Researcher: The target is a VOC family protein from Haloferacales: MVESRYTHVSIVAADLEESVDFYRSVFGMEPIRTPAFDERAQWLGCGDLQLHIVENDADPPEFNHHALHVDEFEEVFRALREHESVEIEPLPNVDTGFVDGEPPVYVLPSGAVQLYIRDPAGNMVEVNAPDADTLDATVVTNLIERTDVDPPGPGEEPAPIYVED

The starting design is an 83-residue minibinder: GPKPLDEMTPAEKRAYVANYTGSQYSQRIKSLPPEEARAAISRLMGVLSDQASLALLNQLIDDPETTPEVREIAREAKREFLQ

This is the structural model for those sequences.
């Protein structure tokens, strides 16, 4: 029987230093030992996993993304709003987005929180908190229940993002 | 019961998902100790949409399994919400 688990996510950077600085300053990821690749690269620690950043001319995929839990959602949200090289991106299939300049933050039927951004190189990143009942309403003022997600049927539980071990 | 989400107008979809969200939180809150229920209601009403907030409160008030203390907290919150 084959078992698998993630070890890392790999993304492109247009400017390696800029991308590394972004993930360090906003998400607290620290540089780790990196092999001497032909391409310019830097590996970062990310919980029990790694983020690999490789400087390359390739454009990131339009809709592919990776997702990060953050312990300090409001702190990260503020940092992302203020970052000159980052865009908070509304989901195209949801009928609401920015309201009076306030970025959309989404909630799933499970209560899990999703924020979507483009990093400095244009990679899509999803930022999570476990449940909207923990959010600071003075910071997150435009929470949107996703209309593109069907709630589960009667007696069924919503699918979680956060899997218990 | 009702129609599939893809047959709903945008307003109907928003109402349906908001009602679901409020209902889910009401199930978590209805038998909490009063201090915890009050805190949860206060936080959620600050962040949820108006439709979801109202759905949460109505579900708490109407559900026979809601404890008397939590039901009264929900009634108080609803009175303030409707002002």
């Amino acid at each position: 029987m084959v078992e698998s688990r993630y070890t890392h996510v790999s993304i492109v950077a247009a400017d390696l230093e800029e991308s590394v600085d972004f993930y360090r300053s906003v998400f607290g990821m620290e540089p780790i030992r990196t092999p001497a690749f032909d391409e310019r690269a830097q590996w970062l620690g990310c919980g029990d996993l790694q983020l690999h950043i490789v400087e390359n001319d390739a454009d990131p995929p339009e809709f592919n993304h990776h997702a990060l839990h953050v312990d300090e959602f409001e702190e990260v949200f503020r940092a992302l709003r203020e970052h000159e090289s980052v865009e908070i991106e509304p989901l195209p299939n949801v009928d609401t987005g920015f309201v009076d300049g306030e970025p959309p933050v989404y909630v799933l039927p499970s209560g899990a929180v999703q924020l979507y951004i483009r990093d400095p190189a244009g990679n899509m990143v999803e930022v999570n908190a476990p449940d909207a009942d923990t959010l600071d309403a003075t910071v997150v003022t435009n929470l949107i229940e996703r209309t593109d997600v069907d709630p589960p049927g009667p007696g069924e539980e919503p699918a979680p993002i956060y899997v218990e071990d | 019961g009702p129609k599939p989400l893809d047959e709903m107008t945008p307003a109907e979809k928003r109402a349906y998902v908001a009602n679901y969200t409020g209902s889910q939180y009401s199930q978590r809150i209805k038998s909490l100790p009063p201090e915890e229920a009050r805190a949860a209601i206060s936080r959620l009403m600050g962040v949820l949409s108006d439709q979801a907030s109202l759905a949460l409160l109505n579900q708490l008030i109407d559900d026979p399994e809601t404890t008397p203390e939590v039901r009264e907290i929900a009634r108080e919150a609803k009175r303030e919400f409707l002002q």

Where does it sit?

Modeller: Mainly through its first two helices, it meets the target's acidic Asp131 and Asp133, a strand carrying Leu143 and Glu145, and loops bearing Pro109, Pro151 and Pro152. All structures and binding effects here come from computation rather than experiment. Each trial changes the parent, meaning the best binder so far.

Researcher: In the binder, Arg14 forms a salt bridge with target Asp95, Tyr20 rests on those prolines, and Val47 lies against target Leu135 and Leu143. Is the binder improved by R14V, Y20F and V47A?

Modeller: It appears not; predicted binding worsens sharply, and the pose differs. Phe20 keeps the proline contacts, but Val14 has no stable partner and Ala47 only grazes target Thr96. Losing both the salt bridge and valine's nonpolar packing may be responsible.

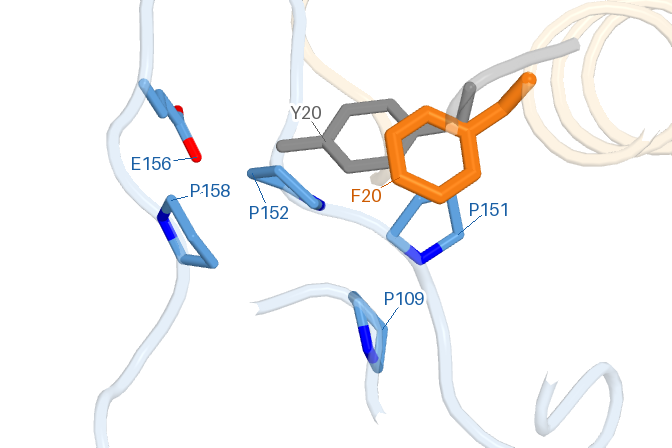
Y20F near target Pro109, Pro151 and Pro152, with the old side chain gray, the new one orange and target residues blue. The close-ups each come from a single predicted structure, whose polar contacts are dashed; the description keeps to bonds found in a majority of the models.

Researcher: On the binder's first helix, Val17 meets target Glu145, Thr147 and Pro151, Gln24 brushes target Pro109 and Pro158, and Tyr25 hydrogen-bonds to target Asp131. Suppose V17R, Q24M and Y25L were introduced. What would happen?

Modeller: Binding is predicted to weaken greatly, with no reliable pose. Leucine cannot make tyrosine's hydrogen bond, and arginine may be too long for valine's place.

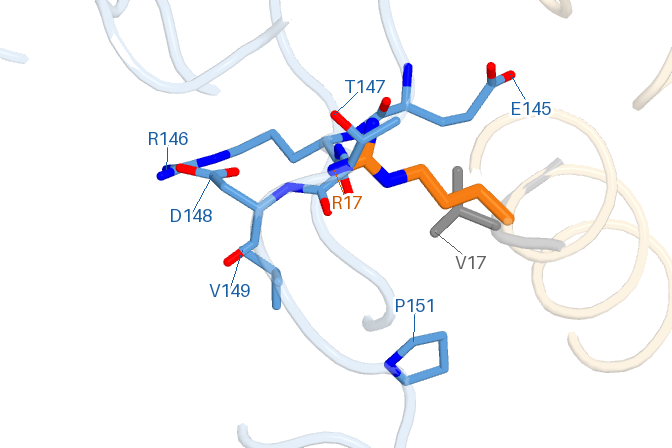
V17R overlaid on the parent's pose, near target Glu145, Thr147 and Pro151.

Researcher: Binder Leu5, in a loop, touches target Asp150, while Tyr25 lies against target Asp131 and Asp133. Do L5K and Y25H raise, lower or preserve binding?

Modeller: They lower predicted binding steeply, and the new contacts are uncertain. Lysine seems suited to an acidic neighbourhood, but the shorter histidine may give up tyrosine's contacts without enough in return.

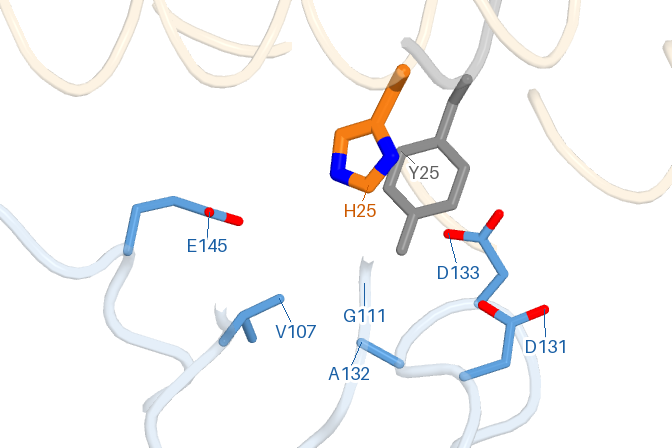
Y25H beside target Asp131 and Asp133.

Researcher: Binder Arg43, on the second helix, hydrogen-bonds to the backbone of target Asp133. Leu48 skims target Leu143 and Glu145, and Gln24 has only its light proline contacts. Would Q24N, R43W and L48F tighten or loosen the grip?

Modeller: Loosen it considerably, by prediction, leaving no dependable placement. Trading a flexible, positive arginine for a bulky ring beside an aspartate is a plausible cause, though it is not isolated here.

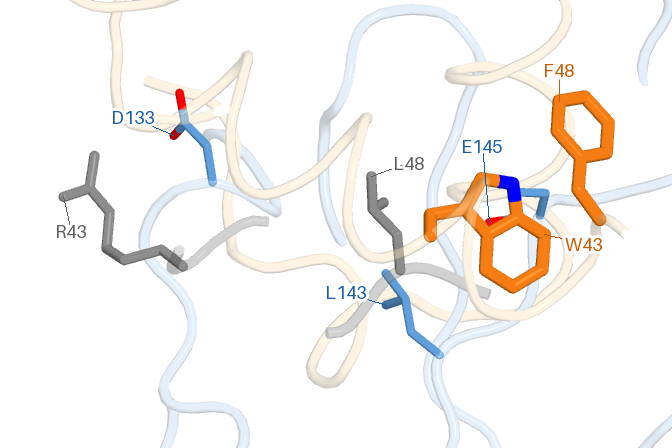
R43W and L48F on the parent's pose, with target Asp133, Leu143 and Glu145.

Researcher: Binder Pro10 grazes target Asp95, Tyr25 bonds to target Asp131, and Leu48 skims the target strand. Is the binder improved by P10L, Y25R and L48I?

Modeller: It appears not; computed binding is much worse, and the pose is unresolved. Arginine could complement the aspartates, but positive charge at position 25 may not replace the packing of a ring.

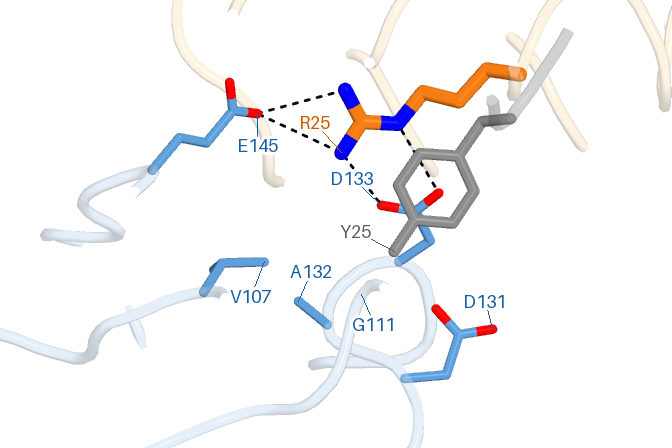
Y25R near target Asp131, Ala132 and Asp133.

Researcher: Binder Tyr16 leans on target Pro151, while Ala18 and Ala52 just reach target Glu145. What would happen with Y16W, A18S and A52L?

Modeller: Modelled binding would weaken severely. No trustworthy pose shows why, although the larger tryptophan and leucine could crowd the interface.

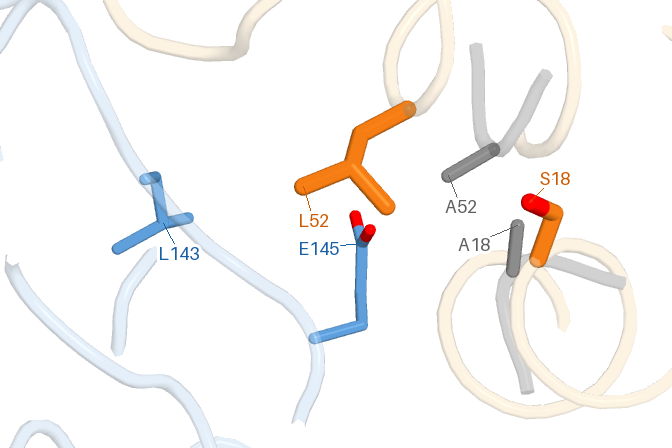
A52L and A18S superimposed on the parent's pose, near target Leu143 and Glu145.

Researcher: Binder Leu32, in a loop, has no stable target contact. Leu5 touches target Asp150, and Tyr25 target Asp131 and Asp133. Do L5K, Y25H and L32R raise, lower or preserve binding?

Modeller: They raise predicted binding, and this becomes the parent. Arg32 forms a salt bridge with target Asp133. Lys5 forms one with target Glu156, hydrogen-bonds to the backbone of Pro151 and touches Gly153. His25 makes only faint contact. The pose shifts: binder Pro2 and Met8 reach target Pro154, and Tyr16 bonds to the backbone of target Pro152, while Arg14 loses its salt bridge and Val17 and Thr21 stop packing against target Glu145.

Since L5K and Y25H fare badly as a pair, L32R makes the difference in this background, probably by anchoring the binder at target Asp133.

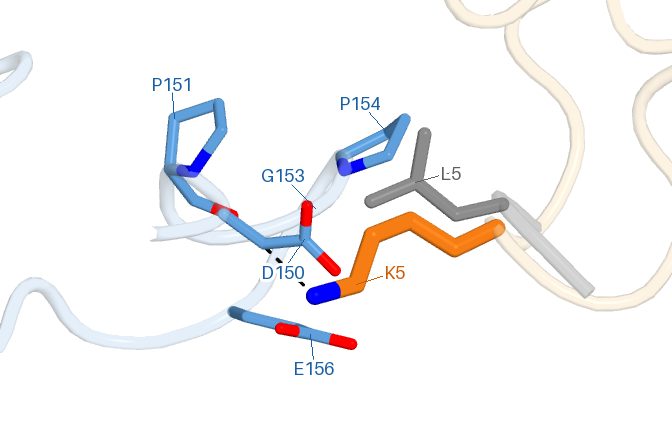
L5K near target Pro151, Gly153 and Glu156, with the earlier binder laid onto the variant's pose.

Researcher: Binder Tyr16 now lies along target Pro152, Gly153 and Pro154, bonding to that loop's backbone, and Leu48 brushes target Glu145. Would Y16L and L48Y tighten or loosen the grip?

Modeller: The prediction is a far looser grip, without a settled pose. Leucine lacks both the hydroxyl and the flat ring that probably suit this proline-rich loop.

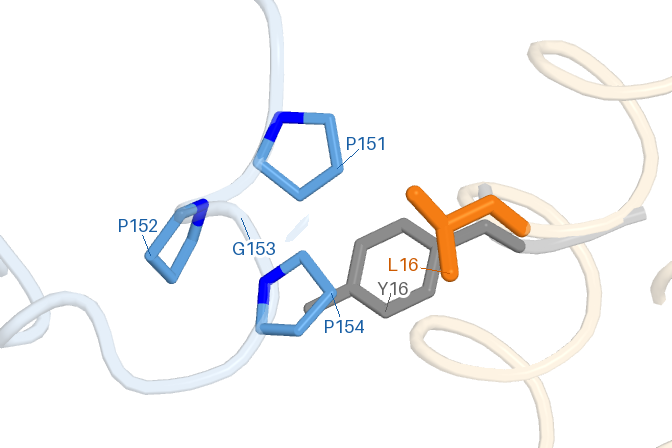
Y16L on the parent's pose, alongside target Pro151 through Pro154.

Researcher: Binder Leu44, on the second helix, sits against target Asp133, while Gln27 and Glu80 have no lasting target contacts. Is the binder improved by Q27R, L44I and E80A?

Modeller: It appears so; predicted binding improves, and all three carry forward. Ile44 still meets target Asp133, Arg27 grazes target Glu164, and Ala80 remains without a partner. Binder His25 gains a hydrogen bond to target Asp133, and Val47 gains packing against target Glu145. A more positive binder may suit this acidic surface, or isoleucine may adjust the fit; no single change can take the credit.

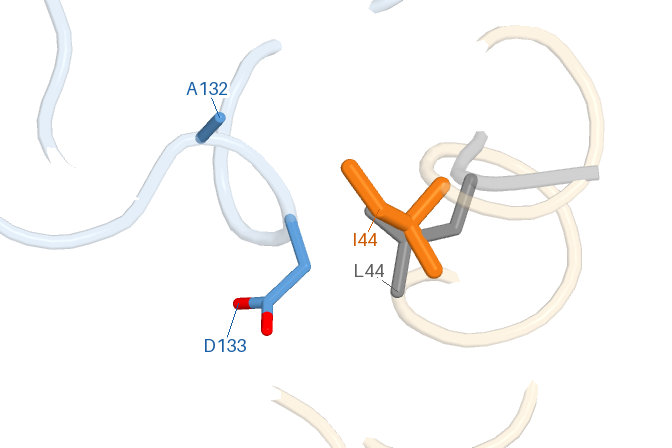
L44I beside target Ala132 and Asp133.

Researcher: Binder Lys3, Ala39 and Ser49 lightly touch target Pro154, Asp133 and Glu145, respectively. Suppose K3V, A39Y and S49K were introduced. What follows?

Modeller: Binding is expected to weaken greatly, and no credible pose emerges. Such faint contacts explain little, though tyrosine and lysine may need more room than alanine and serine leave.

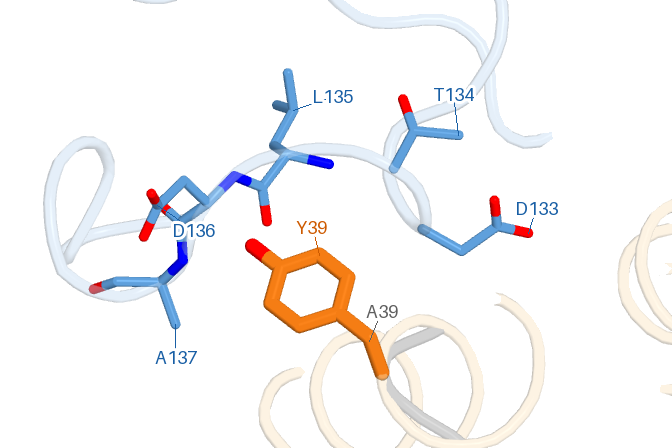
A39Y overlaid on the parent's pose, near target Asp133 through Ala137.

Researcher: Binder Lys3 brushes target Pro154, Lys5 bonds to the backbone of target Pro151, and Ile29 rests against target Asp133. Do K3V, K5W and I29K raise, lower or preserve binding?

Modeller: They lower computed binding drastically, leaving the placement uncertain. Tryptophan removes a positive charge near an acidic loop, and lysine may not reproduce isoleucine's compact packing.

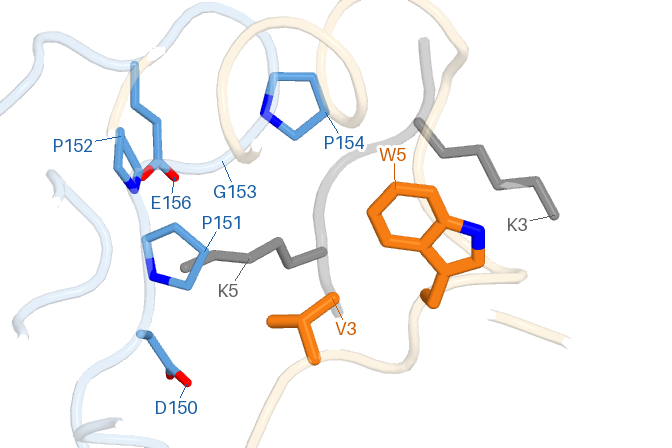
K5W and K3V on the parent's pose, with target Pro151, Pro154 and Glu156.

Researcher: Binder Thr21 just reaches target Pro109 and Glu145, while Lys5 and Ile29 contact target Pro151 and Asp133 as before. Would K5R, T21W and I29Y tighten or loosen the grip?

Modeller: Loosen it greatly, in the prediction, with no clear pose. Arginine preserves the charge, so crowding by the two new aromatic side chains seems the likelier cause, though K5R is not cleared.

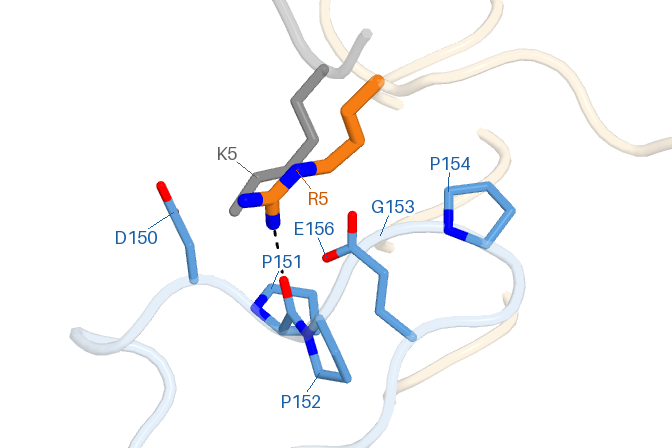
K5R near target Asp150, Pro151 and Glu156.

Researcher: Binder Gln24 lies against target Ser110, Arg27 grazes target Glu164, and Ile44 meets target Asp133. Is the binder improved by Q24R, R27E and I44A?

Modeller: It appears not; predicted binding falls sharply, and new contacts cannot be assigned. Alanine may leave a gap, glutamate may repel target Glu164, and arginine may fit poorly against target Ser110.

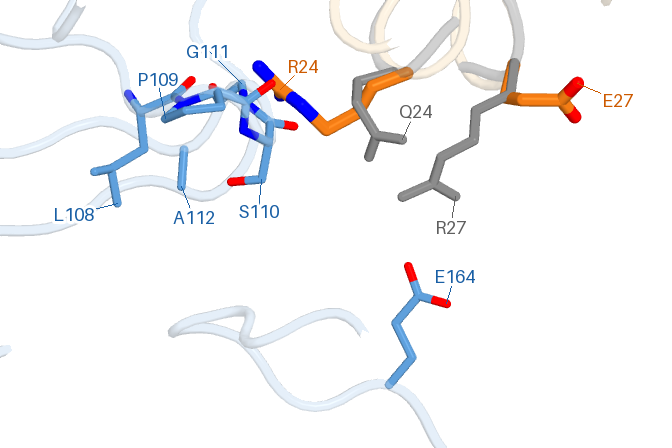
Q24R and R27E superimposed on the parent's pose, near target Pro109, Ser110 and Glu164.

Researcher: Binder Thr21, on the first helix, skims target Pro109 and Glu145. Ser53, on the third, has no stable target partner. What would T21V and S53N do?

Modeller: Modelled binding would improve, and both changes join the parent. Val21 settles against target Pro109, binder Leu48 now packs against target Glu145, and Asn53 makes no lasting contact. Valine replaces threonine's hydroxyl with a methyl at nearly the same size, which plausibly suits proline's nonpolar ring, although S53N could contribute indirectly.

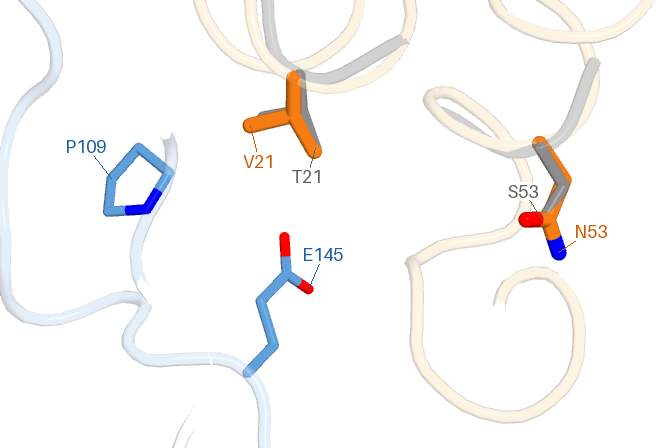
T21V and S53N, with target Pro109 and Glu145.

Researcher: Binder Arg32 has its salt bridge to target Asp133, which Ile44 also touches. Do R32Y and I44L raise, lower or preserve binding?

Modeller: They lower predicted binding substantially, and no pose is reliable. An earlier parent accommodates Leu44, so losing the salt bridge is the more probable explanation.

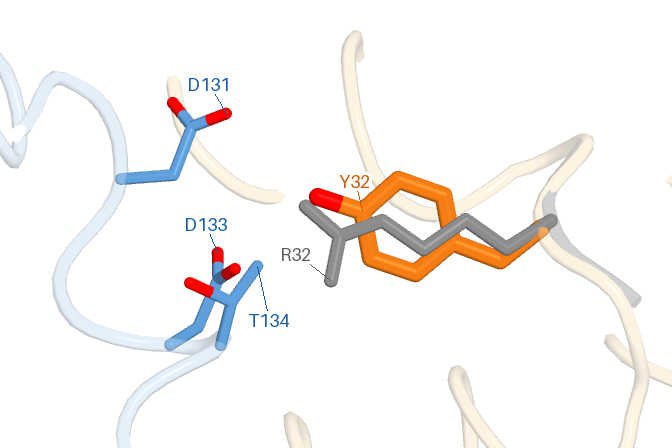
R32Y on the parent's pose, near target Asp131, Asp133 and Thr134.

Researcher: Binder His25 hydrogen-bonds to target Asp133, and Ile29 presses against the same residue. Would H25F and I29M tighten or loosen the grip?

Modeller: The computed grip is much looser, with the pose in doubt. Phenylalanine keeps a ring but cannot make that hydrogen bond, and flexible methionine may pack less firmly.

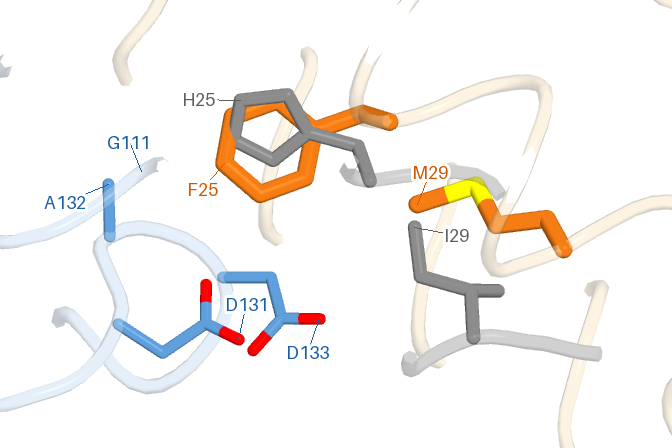
H25F and I29M beside target Asp131 and Asp133.

Researcher: Binder Ala40 sits against target Asp133, the salt-bridge partner of Arg32. Is the binder improved by R32A and A40K?

Modeller: It appears not; predicted binding is far weaker, with no convincing placement. Lysine at 40 apparently cannot stand in for arginine at 32, perhaps because it is poorly positioned or crowds the aspartate.

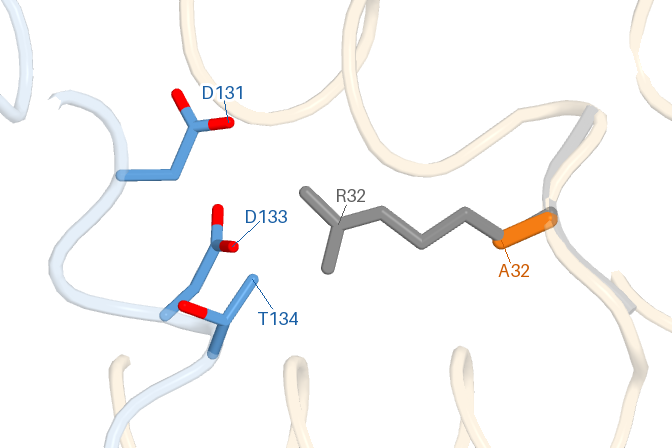
R32A overlaid on the parent's pose, with target Asp131, Asp133 and Thr134.

Researcher: Which design is best overall?

Modeller: The one carrying L5K, T21V, Y25H, Q27R, L32R, L44I, S53N and E80A: GPKPKDEMTPAEKRAYVANYVGSQHSRRIKSRPPEEARAAISRIMGVLSDQANLALLNQLIDDPETTPEVREIAREAKRAFLQ

It is predicted to bind far better than the start, and its interface is modelled with confidence.

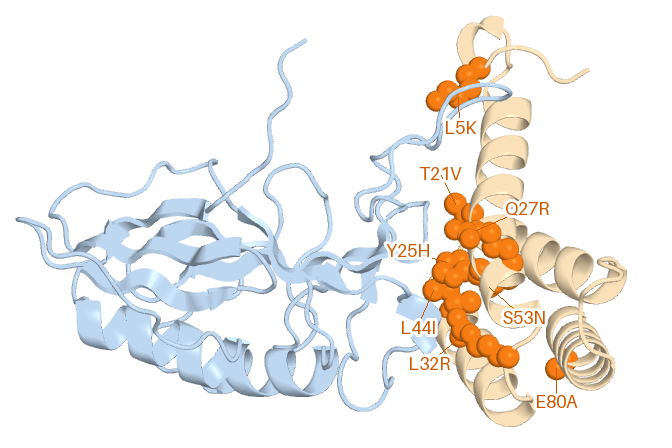
The whole final complex, with the target pale blue, the binder pale orange and side chains that differ from the start as orange spheres.

Researcher: What does this target want from a binder?

Modeller: The predictions favor well-placed positive and hydrogen-bonding side chains around its aspartates. Binder Arg32, paired with target Asp133, has the clearest support. His25 bonds to that same aspartate, with compact Ile29, Ala40 and Ile44 around it, while Arg28 pairs with target Asp131.

Along the target's proline-rich loops, they favor aromatic rings at binder Tyr16 and Tyr20, with Tyr16 also bonding to the target backbone, and small nonpolar side chains at Val17 and Val21. Binder Lys5 and Lys13 add salt bridges to target Glu156 and Asp150. At the target strand, binder Val47 and Leu48 supply packing, as does Arg43, which also bonds to the backbone of target Val140.

The predictions disfavor removing binder Arg32, stripping hydrogen-bonding groups from positions 16 and 25, or adding bulk at 21, 29, 39 and 40. Because the changes come in groups, these cautions are inferences, and positive charge appears useful only where it fits.